# Changing a minibinder against a flavin reductase like protein

The target is a flavin reductase like domain-containing protein from Actinomycetaceae.

Target sequence: MEFTSIPTDKWEWHPSPLPSQITLVTSRGADGALDLAPKSCLAVMAFDPLTVGFACNRGHTTYQNIVRTGEFVVNVLPEGLAPLAWAIIAFQGQERIDASGLTFLESKRVAVPRIAECTAHLECEFDDAVAFESGEAFVYGRVLAADILSEAVGAGERGYRLLDPCFYLDGGWAGMGAAKRPEA

Starting binder: DEEEELEEEAQEFADIFKAFFNELKEEKGAELENILENPKLGFDKVEKEMDPETVRKIIRYLMI

Predicted structure:
């Protein structure tokens, strides 16, 4: 196999070797206004307590809401809804909420709603953010409550097909392949 | 300056896409199912109006 060098500044290389999970992040402004934003870079940071984070532009409403109010929900985006996520990025504020047609459900531990059409929900308390000179931050929070689509519980490998997570890739998305385990 | 230019390009993207979305709404309604059944949500049209590499940058910018 042969390898080609690729640039590392202003990362826009495709095909990218760095897919990342897409989620819909909900948050509220200080005035209670609901914000809905697709975010392309979810990661797990710690396991006890469960702590998750994502790359977030510090100039965007999502960042400002989270740092000000201390709460957000990570809604796992099923691949079947990826077209919706791409459609709504053209809209902002209440117009985005209206265009989405999504159903918002009351959360258990935070004042920020969950999205009924998503297959899993992580209700988060903001912990901190690591800011970068390029203008984004990695925002993370502790997961106070979590749920998943009930049909996925105990479904083995089919559980991942039911949760249907999808991954950002070069301005588009990719679905999850078959879940595999090493054989003993 | 680069940030201002990117914001202007993102607004152009949004204007083109909203025009397509409004046309789809007029023809088939603005229901979630219509969006999901039409995976080309105006992106082909946007890429005819805007450079495809620019469109990729805008999408990343709007998703972080």
């Amino acid at each position: 196999m042969e390898f080609t060098s690729i640039p590392t500044d202003k990362w826009e290389w495709h095909p990218s070797p760095l897919p990342s999970q897409i989620t819909l992040v909900t948050s509220r402004g200080a005035d209670g206004a609901l914000d809905l934003a697709p975010k392309s870079c979810l990661a797990v940071m710690a396991f006890d307590p469960l702590t998750v984070g994502f790359a977030c532009n510090r100039g965007h409403t999502t960042y400002q809401n989270i740092v000000r109010t201390g709460e957000f929900v990570v809604n796992v985006l099923p691949e079947g809804l990826a077209p919706l996520a791409w459609a709504i990025i053209a809209f902002q504020g209440q117009e985005r909420i209206d265009a989405s047609g999504l159903t918002f459900l009351e959360s258990k531990r935070v004042a920020v709603p969950r999205i009924a059409e998503c297959t899993a929900h992580l209700e988060c308390e903001f912990d901190d953010a690591v800011a970068f000179e390029s203008g984004e931050a990695f925002v993370y929070g502790r997961v106070l409550a979590a749920d998943i689509l009930s049909e996925a519980v105990g479904a083995g490998e089919r559980g991942y097909r039911l949760l249907d997570p999808c991954f950002y890739l070069d301005g588009g998305w990719a679905g999850m392949g078959a879940a595999k385990r090493p054989e003993a | 300056d680069e940030e201002e230019e990117l914001e202007e390009e993102a607004q152009e993207f949004a204007d083109i896409f909203k025009a397509f979305f409004n046309e789809l709404k007029e023809e088939k309604g603005a229901e979630l199912e219509n969006i999901l059944e039409n995976p080309k949500l105006g992106f082909d049209k946007v890429e005819k109006e805007m450079d495809p590499e620019t469109v990729r940058k805008i999408i990343r910018y709007l998703m972080i």

Every structure and outcome here is a computed prediction, with nothing measured at the bench.

## F17→D + L32→Q + M63→L

This variant ranks far lower than the starting design, its parent. In that parent, the binder's F17 rests on target A87, A90 and F91, and its L32 on target L84. Binder M63 nestles among target P38, W86, I89 and Y168 while hydrogen-bonding to S40 through its backbone. The variant has no reliable placement. Making two hydrophobic contacts polar and reshaping another could each contribute.

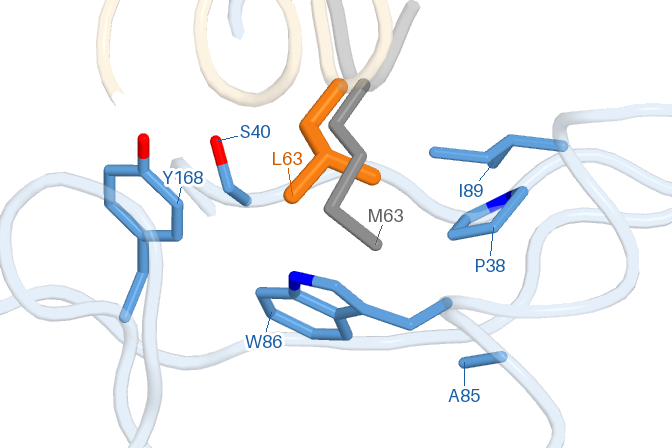
M63→L near target P38, S40, W86, I89 and Y168, with the old side chain gray, the new one orange and target residues blue. These views use one predicted model apiece and draw its polar contacts as dashes; the text follows the consensus of the predictions, so the two can differ.

## N38→F + I64→S

The modelled interaction gets much weaker. Binder N38 is a loop residue with no lasting target contact, while the terminal I64 uses its backbone to hydrogen-bond with target K39, N57 and H60. Serine could in principle keep those bonds, so they do not explain why the binder's position becomes uncertain.

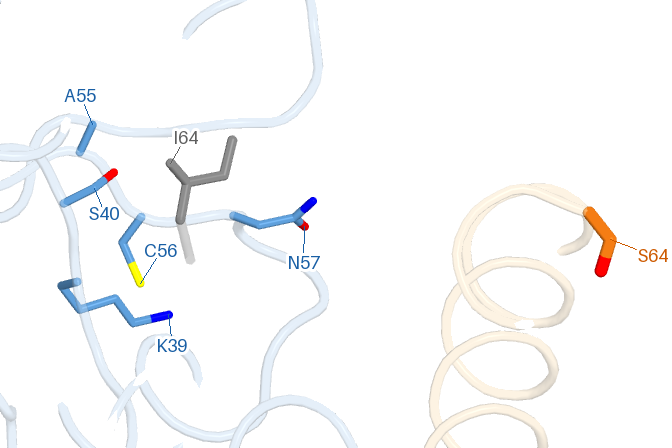
I64→S laid onto the parent's pose, near target K39, S40, C56 and N57.

## K57→R

The ranking hardly moves. The binder's K57, on helix 4, only grazes target E12, whereas arginine lies against it and forms a salt bridge. The charges suit each other, but an exposed ion pair may gain little over contact with water. The parent stays.

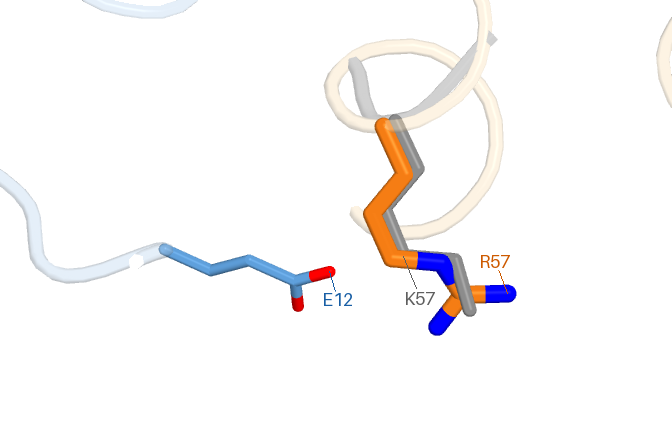
K57→R beside target E12.

## E53→M + R60→K + I64→P

The modelled interface deteriorates. Binder position 53 loses its faint touch on target H14, and position 60 moves from target Y168 to W13. Proline keeps the terminal hydrogen bonds, but the neighbouring M63 loses its backbone-to-backbone bond with target S40, and binder I59 and L36 leave target G171 and P83. The rigid proline may strain the tail, though its effect is not isolated.

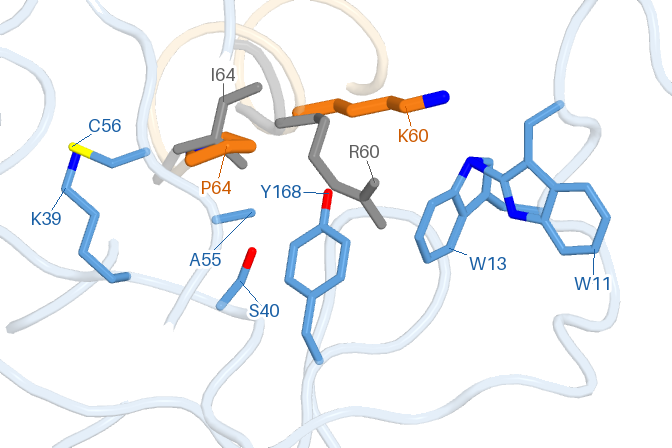
I64→P and R60→K near target W13, K39, S40 and Y168.

## I59→H

This change is predicted to destabilize the complex severely. The binder's I59, on helix 4, fits against target W86, I89 and G171, and with histidine no dependable arrangement emerges. A flat, polar ring is probably a poor substitute for a branched hydrocarbon in this largely nonpolar spot.

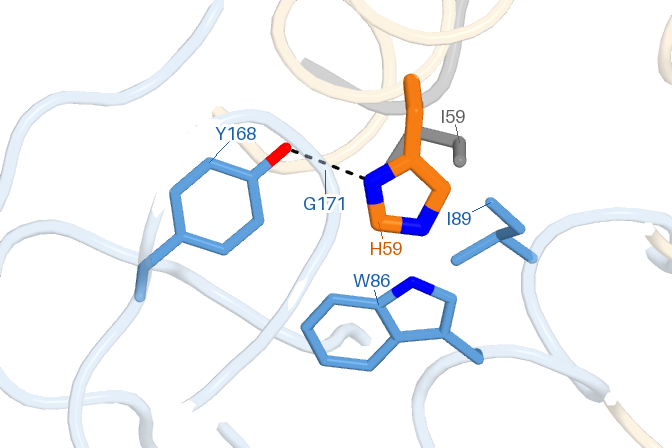
I59→H among target W86, I89, Y168 and G171.

## F13→Y + F43→M + E53→D

The variant ranks about level with the parent and is not kept. Binder Y13 retains the packing on target I89 and A90 and adds a hydrogen bond to the W86 backbone, while binder R56 gains one to target H14. However, methionine at 43 only brushes W86, where phenylalanine lay against it. Position 53 stays marginal. The gains and the looser packing may cancel.

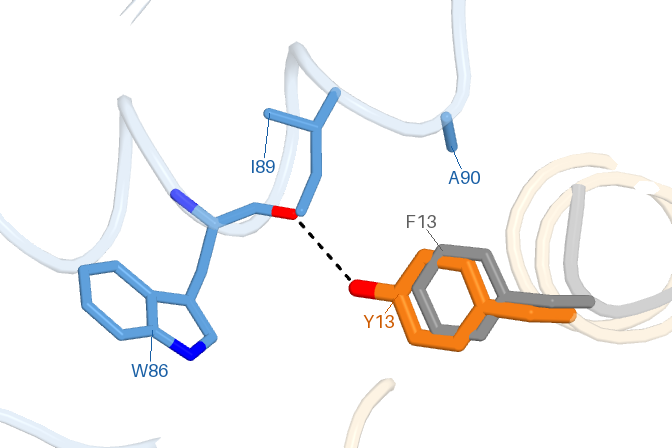
F13→Y near target W86, I89 and A90.

## N22→Y

The modelled interaction gets stronger. The binder's N22, on helix 1, has no steady contact with the target. Tyrosine reaches farther, setting its ring against target F91 and hydrogen-bonding to E95, while binder K18 gains packing on A90. An aromatic ring with a polar tip seems well suited to a hydrophobic residue next to an acid. This variant becomes the parent.

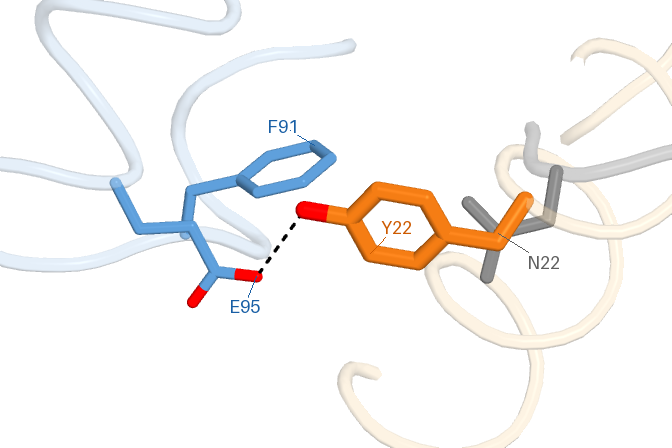
N22→Y beside target F91 and E95.

## F17→D

On its own, this change ranks far lower. The binder's phenylalanine covers target A87, A90 and F91, and with aspartate the complex has no convincing pose. The likely cost is a charge on a nonpolar patch, along with lost packing. This change alone could account for the first variant's result.

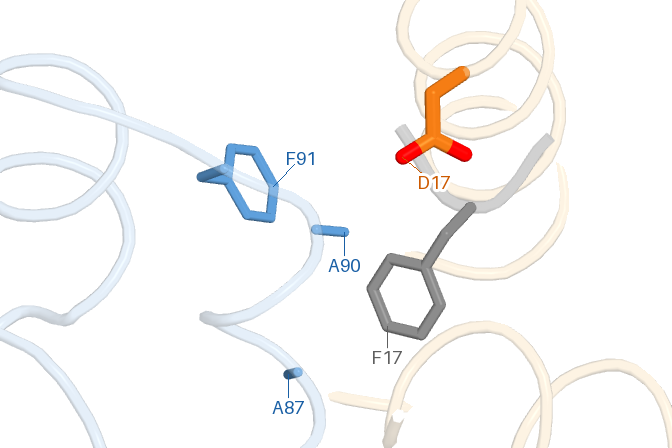
F17→D laid onto the parent's pose, near target A87, A90 and F91.

## R60→K + I64→T

Together these changes are predicted to stabilize the complex. Binder R60 leans on target W11 in this parent, while lysine only skims W11 and Y168. T64 keeps the backbone bonds to target K39 and N57 and recovers the one to H60. Helix 2 also resettles: binder E33 meets target G101, and L36 trades P83 for A87 and F91, while L32 leaves L84. Neither change can be credited alone, and both are carried forward.

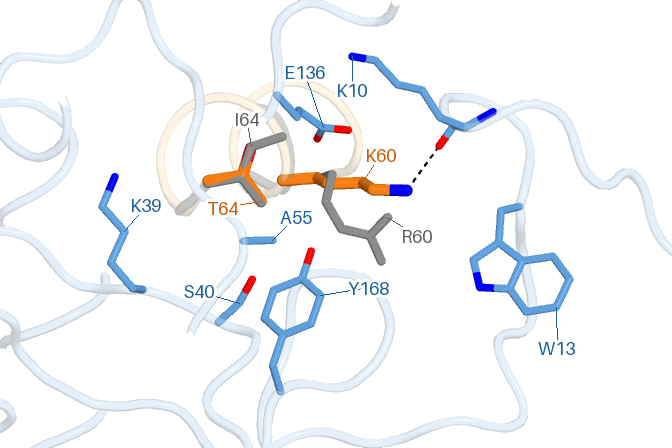
I64→T and R60→K near target W13, K39, S40 and Y168.

## F17→L + P39→S

The modelled interface deteriorates sharply. In the parent, binder F17 contacts target A87 and A90, and binder P39, on helix 3, contacts P83 and A87. The variant cannot be placed with confidence. Trimming both side chains may leave too little cover around A87, and removing proline may also loosen the binder's fold.

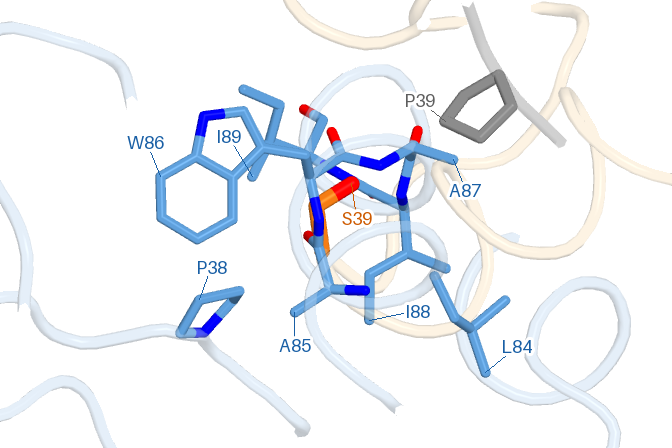
P39→S laid onto the parent's pose, near target L84, W86 and A87.

## E37→L

This variant falls far below the parent in rank. Binder E37, on helix 2, makes only glancing contact with target P83, yet leucine there leaves the pose undetermined. So faint a contact does not explain so large an effect.

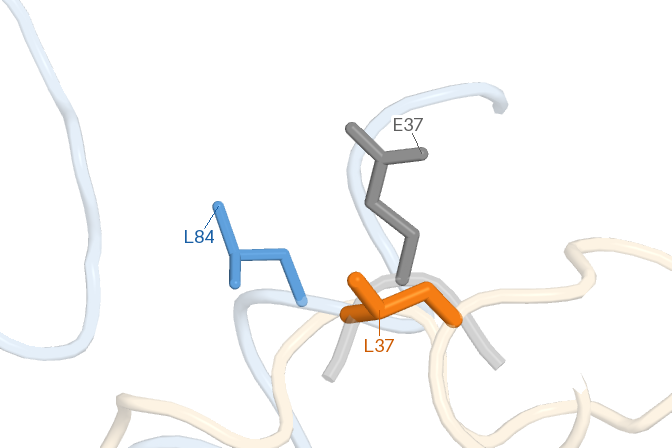
E37→L laid onto the parent's pose, near target L84.

## P39→S + K57→R

The modelled interaction weakens. Binder S39 stays on target P83 and hydrogen-bonds to its backbone, but gives up A87. R57 keeps the salt bridge that lysine now makes with target E12, and adds packing. Binder L36 gains target L81 and P83, while L32 and E33 lose A99 and G101, and E3 loses its bond to N57. Since K57→R was neutral earlier, the serine is the likelier cause.

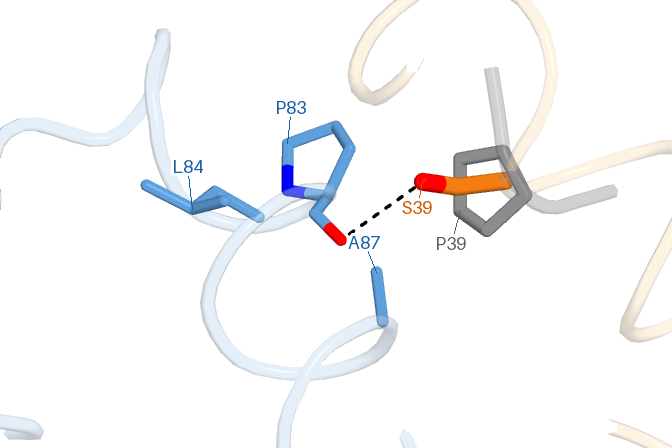
P39→S near target P83, L84 and A87.

## L6→G + Y22→H + L62→R

This combination is predicted to destabilize the complex greatly. Binder H22 loses tyrosine's hold on target F91 and E95, and helix 2 slips from A99 and G101. Binder position 6 touches no target residue either way, though glycine may weaken helix 1. Arginine at 62 keeps leucine's packing on target I89 and adds a hydrogen bond to its backbone, so the other changes look more suspect.

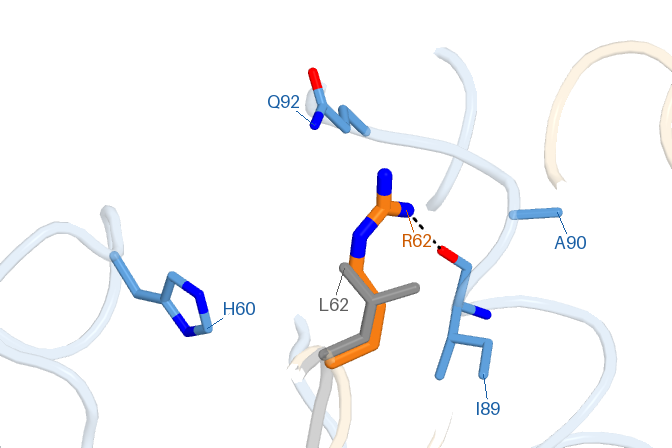
L62→R near target H60, I89, A90 and Q92.

## F17→G + I59→E

The variant ranks much lower, and the binder shifts on the target. Without a side chain, binder position 17 leaves target A87 and scarcely reaches A90. Glutamate at 59 makes only slight contact with target W86, I89, Y168 and G171, where isoleucine fitted closely. As with aspartate at 17 and histidine at 59, the loss of hydrophobic packing is the probable cause.

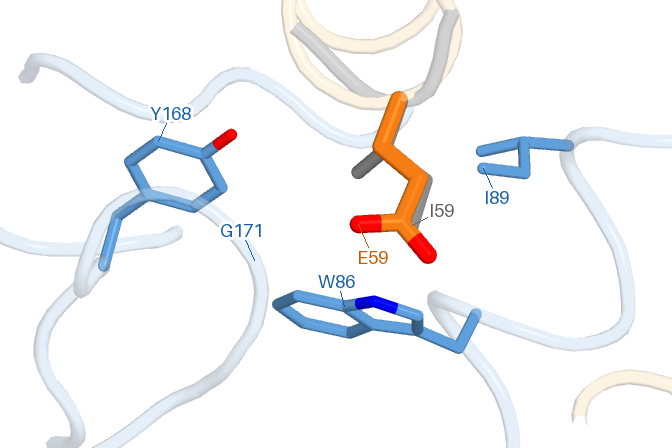
I59→E among target W86, I89, Y168 and G171.

## E3→V + L36→P

The modelled interface gets worse. Binder V3 cannot make glutamate's hydrogen bond to target N57, and P36 loses leucine's packing on target A87, F91 and A99. Proline probably distorts helix 2 as well: binder N34 and I35 pick up contacts while L32 and E33 lose theirs. The two changes' shares cannot be separated.

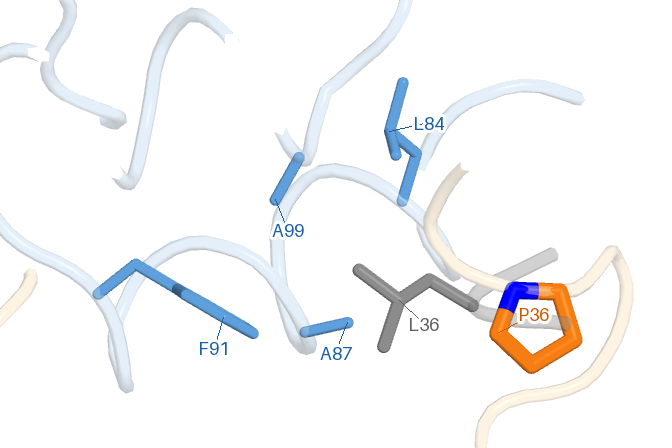
L36→P near target L84, A87, F91 and A99.

## K48→E

The modelled interaction is essentially unchanged, and the parent stays. Binder position 48, on helix 3, has no steady target contact with either charge, which probably explains the tolerance. Binder E53 comes close to the like-charged target E12, with no evident penalty.

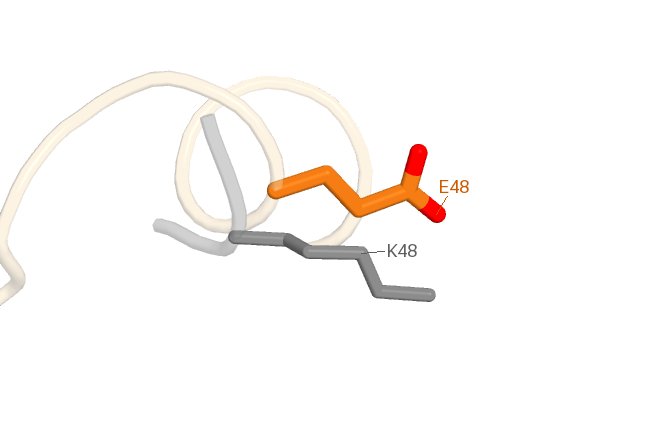
K48→E, with no target residue close enough to be drawn.

## F17→L + K60→R + L62→K

This variant ranks higher and becomes the parent. Binder L17 keeps target A90 but leaves A87, while binder F21 gains both, apparently filling in for the lost ring. That compensation, with P39 intact, may be why leucine is tolerated here. The restored R60 packs on target Y168. K62 lies along target I89 and hydrogen-bonds to its backbone, using both its hydrocarbon stem and its charged tip. Binder K18 gains packing on target E95, though it and F13 lose A90. No single change can claim the improvement.

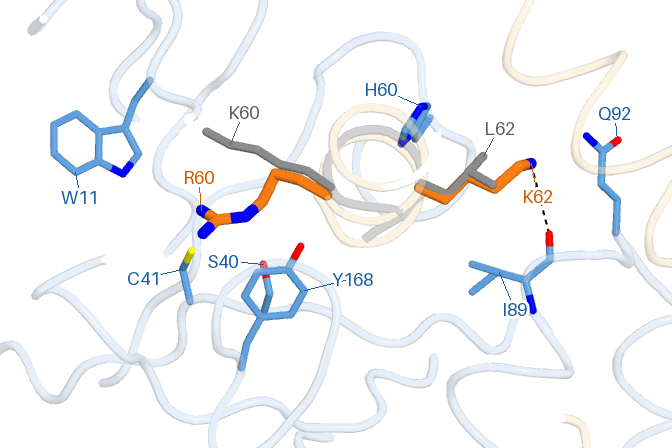
K60→R and L62→K near target W11, H60, I89 and Y168.

## The final design

The best design overall is this last variant, which carries F17→L + N22→Y + L62→K + I64→T. It ranks far higher than the start, and its interface is predicted with confidence.

Final binder: DEEEELEEEAQEFADILKAFFYELKEEKGAELENILENPKLGFDKVEKEMDPETVRKIIRYKMT

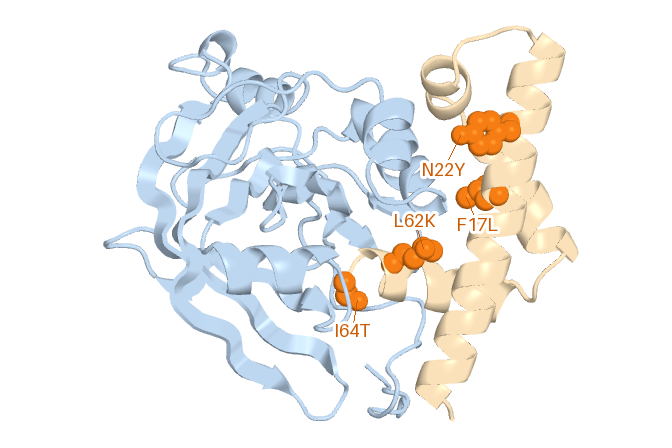
The final complex, with the target pale blue, the binder pale orange and side chains that differ from the start as orange spheres.

## What this target wants from a binder

The predictions favor hydrophobic cover over the target surface formed by W86, A87, I89, A90 and F91. Binder I59 and M63 sit against W86 and I89, supported by F13 and F43, while L17, F21, L32, L36 and P39 cover the stretch from P83 to F91. Position 17 appears to need a sizeable nonpolar side chain, either phenylalanine or, in the right company, leucine. At 59, isoleucine is favored over the polar alternatives tried.

Around that core, the predictions favor side chains that both pack and make polar bonds. Tyrosine at binder position 22, reaching target F91 and E95, is the only improvement traced to a single change. Binder K18 pairs with E95, and K62 bonds to the I89 backbone. The backbone of the binder's tail, M63 and T64, should stay within reach of target K39, S40 and N57.

The predictions disfavor aspartate at binder position 17, histidine at 59 and, for unclear reasons, leucine at 37. Glycine at 17, glutamate at 59, serine at 39 or 64, and proline at 36 or 64 also warrant caution, although they appear only in combinations. Swapping charged residues at 48 or 57 makes little predicted difference.